# Packing and Charge on an Acyl Carrier Protein: A Minibinder Case Study

The target is an acyl carrier protein from Pseudomonadota, one of the small proteins that carry growing acyl chains during fatty acid synthesis.

Target sequence: MSPVSQILSDSLATILENVSTETPIEFNSDTNILDFVDSFAIVDLLLETEGRLETEFGRYVPLADDTIFDAEKSPLRKWSTWISYVESRLAE

The binder is an 89-residue helical minibinder.

Starting design: SPEAEELGREYVRLYKGNLKEFKEALEELMRRFLEAEGEDPDLSDNEVAERMRSGPGPARAFMEAFDSLDAEAFAKATENFAEWIEENQ

Backbone model:
Amino acid sequence: MSPVSQILSDSLATILENVSTETPIEFNSDTNILDFVDSFAIVDLLLETEGRLETEFGRYVPLADDTIFDAEKSPLRKWSTWISYVESRLAE
Amino acid sequence: SPEAEELGREYVRLYKGNLKEFKEALEELMRRFLEAEGEDPDLSDNEVAERMRSGPGPARAFMEAFDSLDAEAFAKATENFAEWIEENQ
């Protein structure tokens, strides 16, 4: 598992502990994160992820933009696109 | 009010680019909501959000606009909620 994939998994797991501990999440490349988090949790997820990325890579990479908060285009709609989005922001 | 209108624009600007400042502004708005409702100021952000989702109309509309991921609706809902808070302080 890449460092980015691990960071994203850990960040989501942290956020989901605050939402529910009862429902196991079936986690694969097609998982829609928006099924499990509301907008408050999305903000917390992004902040958690940004902090972990900064620790790992030594620089701050902002993750928020118009695409995150577009209900039809958000990379959060699919786990694999979320990973790709973050990787692309790191490459900038 | 001019202050509430500007807050709505500021929230959309921060939400898209400075999540730390947005979260701080959001937490301040939530604190003011709790004060207007006479509620415990020590509630967690998640507990406050649940109260807003089941609370007065402007608070519910704010949460609905936030959840819709629609920037224009969010700016307007933020303005309306801030005005409600001012009137109930």

Binding effects here, like the structures behind them, are computed estimates; none has been tested by experiment.

In the starting model, the binder's helix 2 lies along an apolar strip of the target. Its Leu19 packs against target Leu46, Leu47 and Ala64, its Phe22 against Val43, and its Leu26 and Met30 against Phe40. Helix 4 adds Met63 and Phe66 around Phe40, while the binder's Asp67 hydrogen-bonds to Ser39. Leu69, in a loop, covers target Phe69 and Ala71. Charge frames the patch: binder Lys16, Lys23 and Arg53 pair with target Asp66, Asp44 and Asp38.

## Trial 1: L19D + L26D

Both substitutions fall on helix 2, where Leu19 packs on target Leu46, Leu47 and Ala64, and Leu26 on Phe40. Each exchanges an apolar side chain for an acid.

Here L19D + L26D is predicted to lower binding sharply, and the starting design remains the running best. The model settles on no reliable placement, so there are no new contacts to read. A likely reason is that carboxylates are poorly suited to apolar surroundings, though the pair cannot show which substitution matters more.

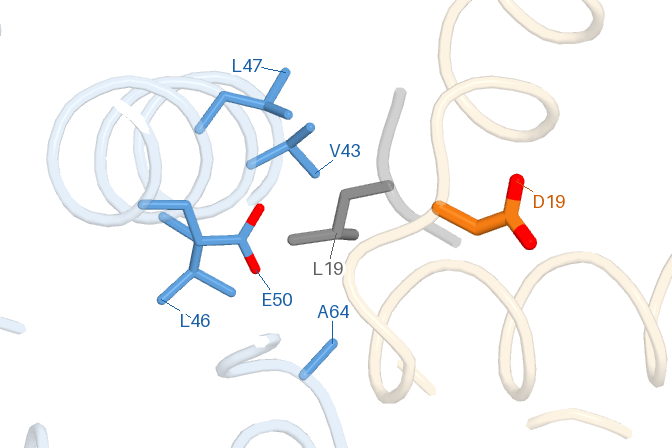
L19D, with the old side chain in gray, the new one in orange and target residues Leu46, Leu47 and Ala64 among those in blue. Throughout, dashed lines are the polar contacts of just the one model drawn; the description keeps to bonds found in a majority of the models.

## Trial 2: L19A

The same helix 2 position is now trimmed rather than charged. Leu19 still touches target Leu46, Leu47 and Ala64 in the running best.

Predicted binding change for L19A: an increase, and a clear one. The variant becomes the running best. Ala19 keeps Leu46 and Leu47 but gives up Ala64, while Lys16 loses its salt bridge with Asp66 and Asp67 one hydrogen bond to Ser39. The contact list is therefore shorter, not longer; perhaps a smaller apolar side chain simply fits this spot more comfortably.

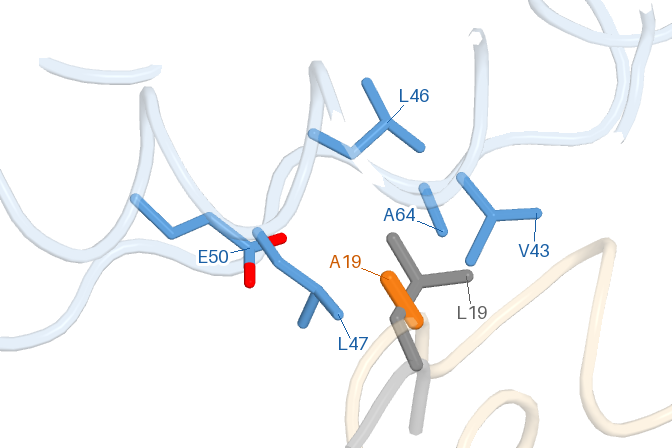
L19A beside target residues Leu46, Leu47 and Ala64.

## Trial 3: R53W

Arg53, on helix 3, forms a salt bridge with target Asp38. Tryptophan replaces its positive charge with a large aromatic ring.

If R53W were made, binding of this binder to the target would probably be untouched, so the running best stands. Trp53 finds no lasting contact of its own, but the binder's Lys20 now packs on target Leu47 and Tyr60. Those contacts may offset the lost ion pair.

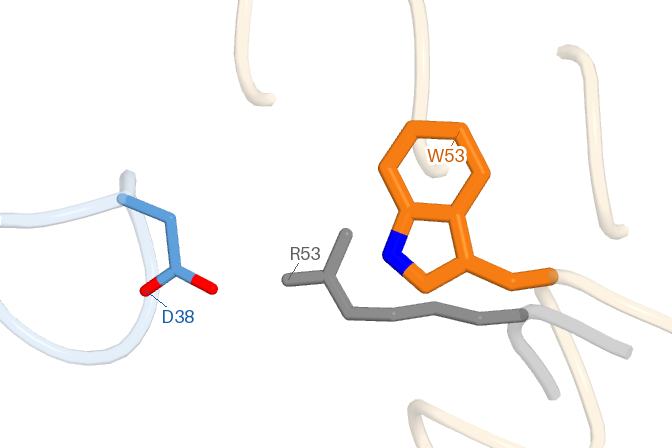
R53W near target residue Asp38.

## Trial 4: D45F + L69F

Asp45, on helix 3, only grazes target Phe40. Leu69, in the loop, covers Phe69, Asp70 and Ala71. Both become phenylalanine.

One would expect the D45F + L69F variant, compared with the running best, to bind the target more weakly; it is set aside. Yet contacts increase: Phe45 reaches Phe40 and Asp44, Phe69 of the binder adds Ile42, and Asp67 regains a hydrogen bond to Ser39. The contacts do not explain the loss, and the two substitutions cannot be separated.

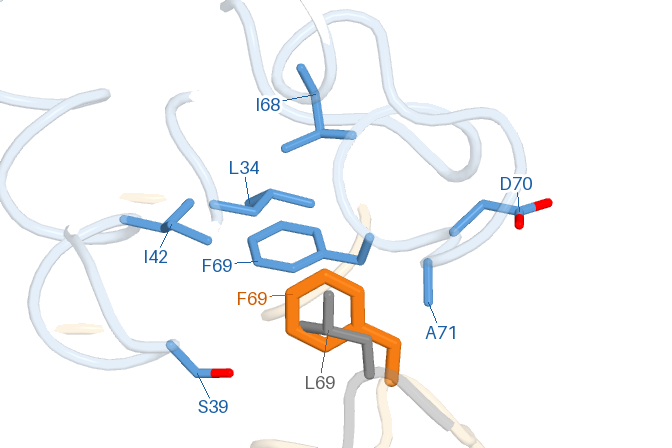
L69F, one of the two substitutions, near target residues Ile42, Phe69, Asp70 and Ala71.

## Trial 5: Y15T

Tyr15, on helix 1, rests against target Phe69. Threonine is smaller and lacks the aromatic ring.

Here Y15T is predicted to keep binding steady, and the running best does not change. Thr15 gives up Phe69 but makes backbone-to-backbone hydrogen bonds with Asp65 and Asp66. Nearby, Lys16 exchanges its backbone bond with Asp65 for a salt bridge with Asp66, while Arg53 loses its pairing with Asp38. Gains and losses plausibly balance.

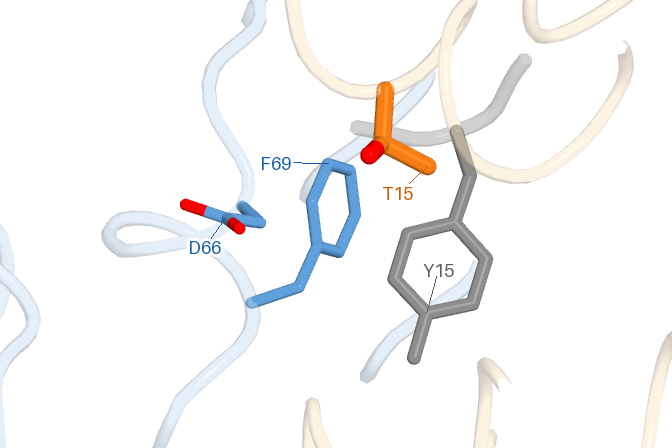
Y15T with target residues Asp66 and Phe69.

## Trial 6: A75Q

Ala75 lies on helix 5 and has no lasting contact with the target. Glutamine is longer and polar.

Predicted binding change for A75Q: none. The running best is kept. Gln75 makes no steady target contact either, which fits a position away from the interface.

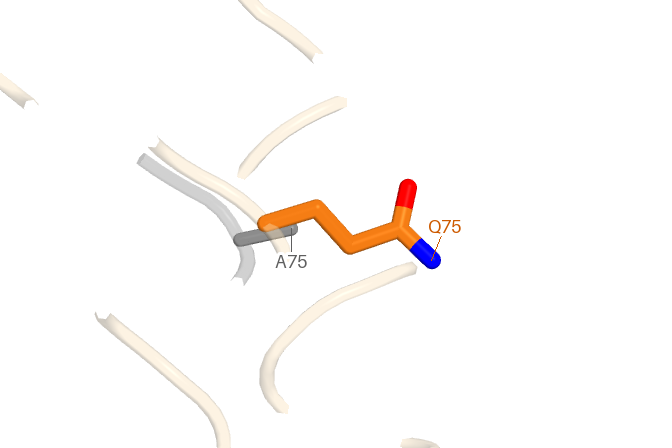
A75Q on helix 5, with no target residue close enough to be drawn.

## Trial 7: A19K + F66S

Ala19 packs on target Leu46 and Leu47. Phe66, on helix 4, packs on Ser39, Phe40 and Val43, and its backbone hydrogen-bonds to Ser39. Lysine brings charge to the first site; serine removes the aromatic ring from the second.

If A19K + F66S were made, binding of this binder to the target would probably be badly compromised, and the variant is dropped. No dependable pose emerges from which to read new contacts. Both substitutions put polar groups where apolar ones had packed, a plausible cause that cannot be assigned to either alone.

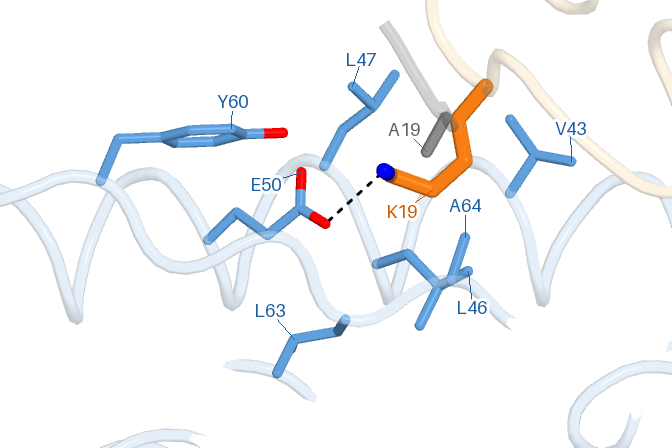
A19K, one of the two substitutions, near target residues Leu46 and Leu47.

## Trial 8: F66Y

Phe66 is now changed alone, from the same starting contacts with target Ser39, Phe40 and Val43. Tyrosine keeps the ring and adds a hydroxyl.

One would expect the F66Y variant, compared with the running best, to bind the target more weakly. It does not go forward. Tyr66 still touches Ser39 and Phe40 but loses Val43 and the backbone hydrogen bond to Ser39. Asp67 also exchanges its bond to the backbone of Ser39 for another bond to that residue. The added polar group may sit awkwardly in apolar packing.

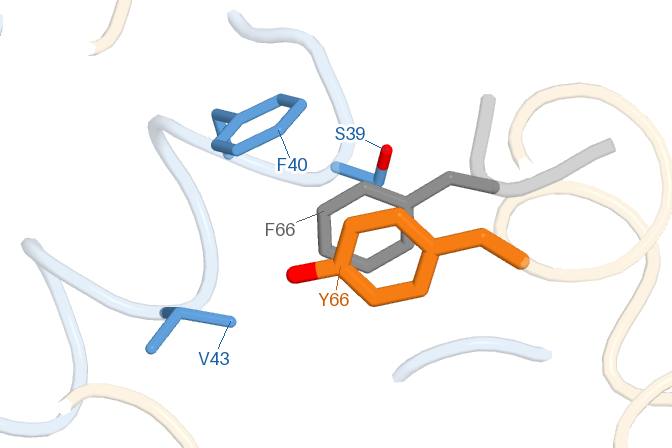
F66Y against target residues Ser39, Phe40 and Val43.

## Trial 9: F22Y + L69V

Phe22, on helix 2, packs on target Val43, and Leu69 covers Phe69, Asp70 and Ala71. Tyrosine adds a hydroxyl at the first position; valine shortens the second.

Here F22Y + L69V is predicted to lower binding by a large margin, leaving the running best in place. The complex has no trustworthy pose, so contacts cannot show why. Added polarity and reduced apolar reach are both possible contributors.

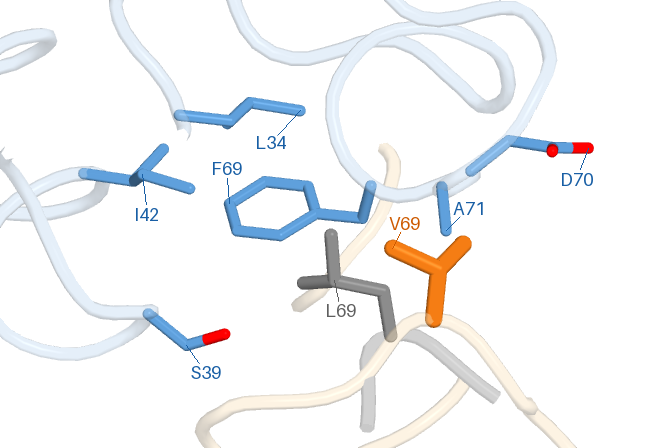
L69V, one of the two substitutions, near target residues Phe69, Asp70 and Ala71.

## Trial 10: A49I

Ala49, on helix 3, has no steady target contact in the running best, although target Phe40 lies nearby. Isoleucine is larger and still apolar.

Predicted binding change for A49I: a large increase. Ile49 is carried forward in the new running best. It packs on Phe40, while Lys20 gains Leu47 and Tyr60, and Phe66 gains target Phe69. The extra apolar bulk probably fills space beside Phe40 that alanine left uncovered.

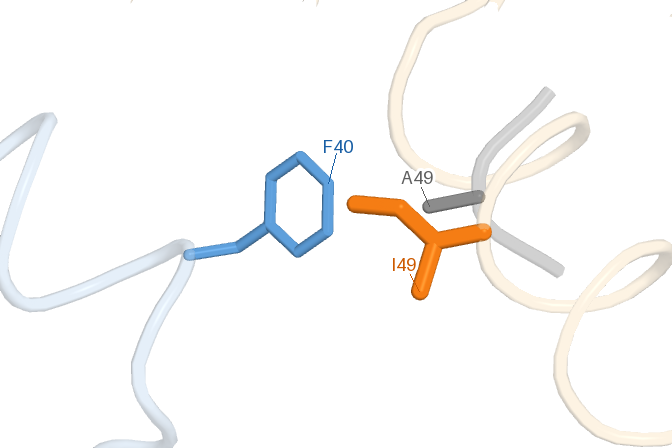
A49I beside target residue Phe40.

## Trial 11: K20R + L69V

Lys20, on helix 2, packs on target Leu47 and Tyr60. Leu69 packs on Phe69, Asp70 and Ala71, with a backbone-to-backbone hydrogen bond to Ala71. Arginine retains the positive charge, while valine is shorter than leucine.

If K20R + L69V were made, binding of this binder to the target would probably be severely compromised; the running best holds. Arg20 gains a salt bridge with Glu54 and keeps Tyr60, but Val69 makes only slight contact with Phe69 and Asp70. Phe66 also loses target Phe69, and Asp67 its bond to the backbone of Ser39. The weakened loop packing may matter, though the pair leaves this unproven.

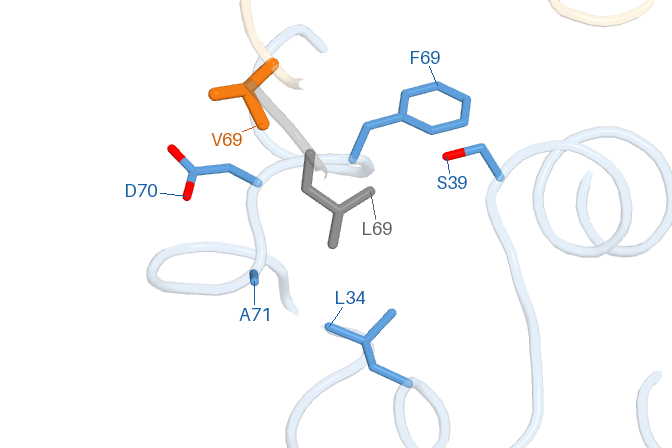
L69V, one of the two substitutions, near target residues Phe69, Asp70 and Ala71.

## Trial 12: F22S + L69E

The same Phe22 contact with target Val43 and the same Leu69 contacts with Phe69, Asp70 and Ala71 are at stake. Serine is small and polar; glutamate is negatively charged.

One would expect the F22S + L69E variant, compared with the running best, to bind the target much more weakly, and it is not adopted. The model offers no firm pose. Lost apolar packing at one site and a negative charge near Asp70 at the other are plausible, unseparated causes.

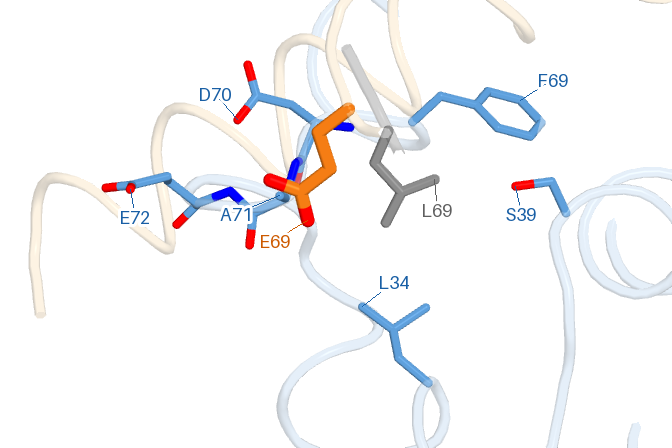
L69E, one of the two substitutions, near target residues Phe69, Asp70 and Ala71.

## Trial 13: G17T + T78V

Gly17, on helix 1, lies at the margin of contact with target Ala64. Thr78, on helix 5, has no steady contact with the target.

Here G17T + T78V is predicted to raise binding clearly, and both substitutions enter the running best. Thr17 has the same marginal contact as before, and Val78 still touches nothing on the target. The one gain is elsewhere: Phe62 packs on Phe40. The direct contacts do not explain the improvement, nor can it be divided between the two substitutions.

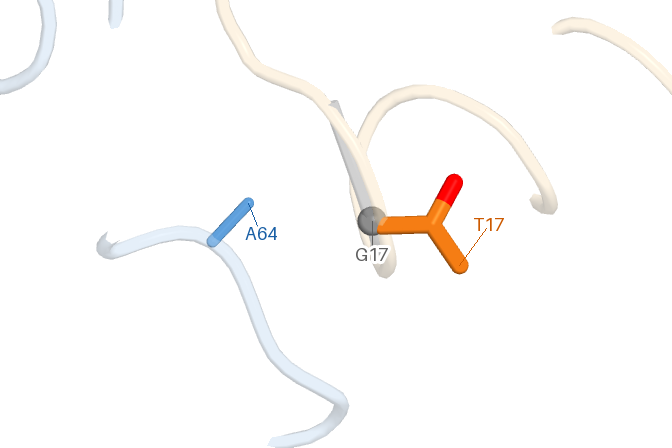
G17T, one of the two substitutions, near target residue Ala64.

## Trial 14: F66A + D67S

Phe66 packs on target Ser39, Phe40 and Phe69, and its backbone bonds to Ser39. Asp67 hydrogen-bonds to Ser39, including its backbone, despite lying close to the like-charged Asp38. Alanine removes the ring; serine removes the charge.

Predicted binding change for F66A + D67S: a large decrease. The running best is retained. Ala66 keeps its backbone bond but packs only on Phe40, and Ser67 hardly meets Asp38 or Ser39. Met30 also loses Phe40. Lost aromatic packing and lost hydrogen bonding both fit the result.

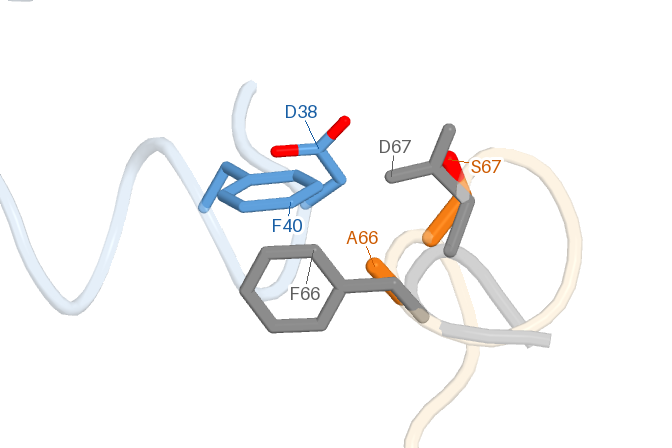
F66A + D67S near target residues Asp38 and Phe40.

## Trial 15: I49L

Ile49 packs on target Phe40. Leucine has the same number of carbons, arranged differently.

If I49L were made, binding of this binder to the target would probably be untouched, so Ile49 stays. Leu49 also packs on Phe40. Lys23 and Asp45 gain contact with that residue while Phe62 and Met63 lose it, suggesting that similar apolar bulk serves equally well.

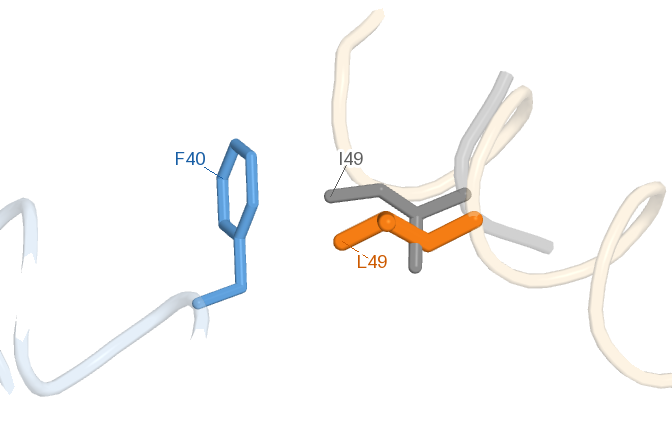
I49L beside target residue Phe40.

## Trial 16: Y15E

Tyr15 rests on target Phe69. Glutamate replaces its aromatic ring with a negative charge.

One would expect the Y15E variant, compared with the running best, to bind the target just as tightly. The running best is unchanged. Glu15 still packs on Phe69, and Phe22 now joins it there, which may be why the lost ring costs little.

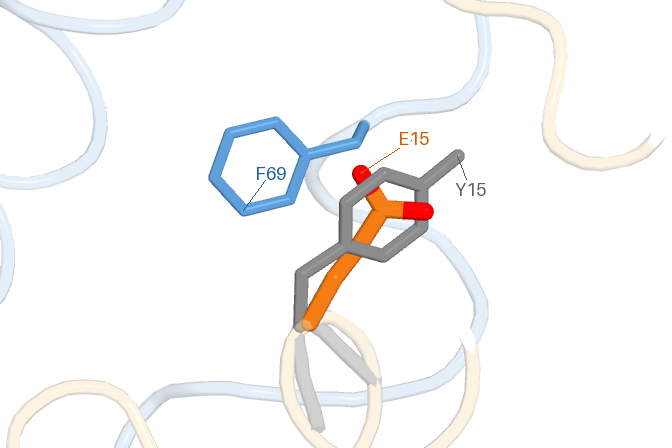
Y15E near target residue Phe69.

## Trial 17: A19F

Ala19 packs on target Leu46 and Leu47. Phenylalanine stays apolar but is far bulkier.

Here A19F is predicted to lower binding, and Ala19 is retained. Phe19 touches more of the target, adding Leu63, Ala64, Ile68 and Phe69 to the two leucines. Since contact increases, crowding is one possible explanation.

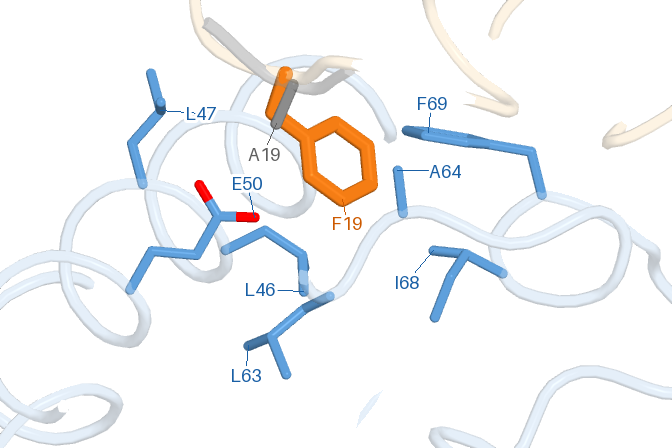
A19F with target residues Leu46, Leu47, Leu63, Ala64, Ile68 and Phe69.

## Trial 18: Y15K + D67S

Tyr15 packs on target Phe69, while Asp67 hydrogen-bonds to Ser39 and its backbone near Asp38. Lysine introduces a positive charge; serine removes a negative one.

Predicted binding change for Y15K + D67S: a decrease. The variant is not kept. Lys15 still packs on Phe69, but Ser67 retains only one hydrogen bond to Ser39, and Phe66 loses its backbone bond to the same residue. Weaker hydrogen bonding around Ser39 may contribute, although the paired substitution leaves doubt.

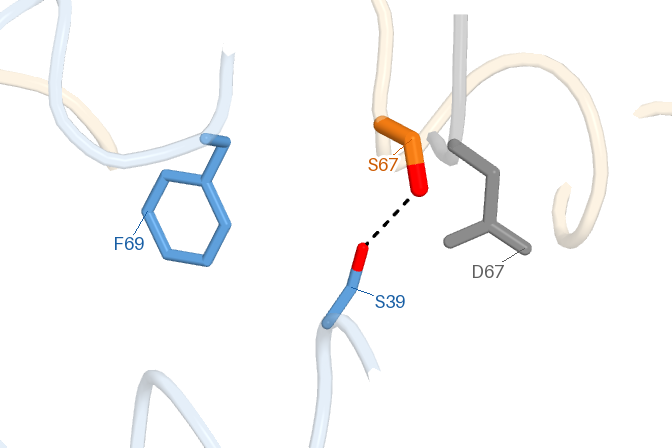
D67S, one of the two substitutions, near target residues Ser39 and Phe69.

## Trial 19: K16P

Lys16, on helix 1, packs on target Asp66 and makes a backbone-to-backbone hydrogen bond with Asp65. Proline is uncharged and has a rigid ring.

If K16P were made, binding of this binder to the target would probably be heavily compromised, and Lys16 remains. Pro16 keeps the bond to Asp65 and packs on both acids, but Leu69 loses its backbone bond with Ala71. Loss of positive charge beside two acids is a plausible reason.

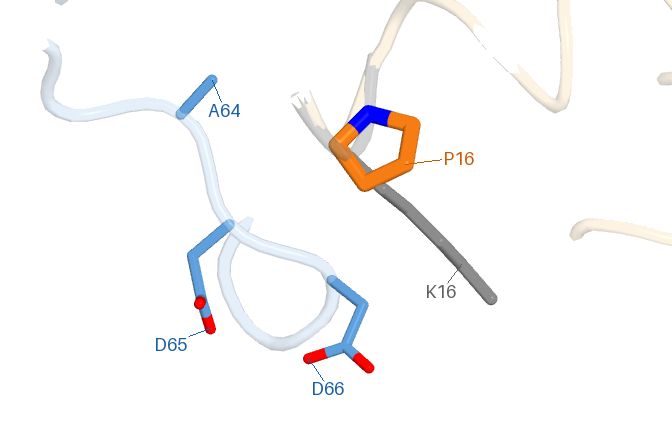
K16P near target residues Asp65 and Asp66.

## The final design

The overall best is the variant from trial 13, which combines L19A, A49I, G17T and T78V. It is predicted to bind far better than the starting design.

Final design: SPEAEELGREYVRLYKTNAKEFKEALEELMRRFLEAEGEDPDLSDNEVIERMRSGPGPARAFMEAFDSLDAEAFAKAVENFAEWIEENQ

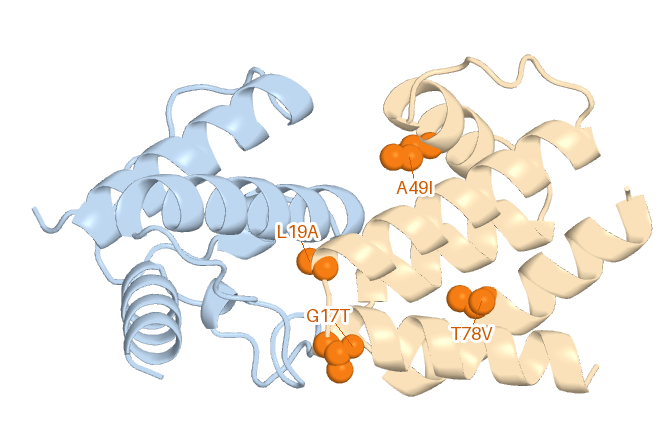
The whole final complex, with the target in pale blue, the binder in pale orange and the side chains that differ from the start as orange spheres.

## What this target wants from a binder

The predictions favor an apolar core centered on target Phe40, edged by groups that complement the target's acids. Position 49 needs branched apolar bulk: isoleucine far outperforms alanine, and leucine matches it. Position 19, facing Leu46 and Leu47, favors a small apolar side chain. Alanine does better than leucine or phenylalanine, and the paired trials with aspartate or lysine there also fare badly.

Position 66 favors phenylalanine; tyrosine alone is worse, and serine and alanine lose in pairs. Phenylalanine at 22 and leucine at 69 look worth keeping, but every alternative there was tried alongside another substitution. The same doubt applies to Asp67, whose hydrogen bonds to Ser39 seem useful. Lys16 suits the acidic edge, and proline is best avoided there.

Other positions are more forgiving. Position 15 accepts threonine or glutamate, position 53 accepts tryptophan despite the lost salt bridge, and position 75 accepts glutamine. The benefit of G17T + T78V remains unexplained by contacts. More contact is not always better, as A19F shows: the predictions favor side chains that suit their surroundings over those that merely touch more of them.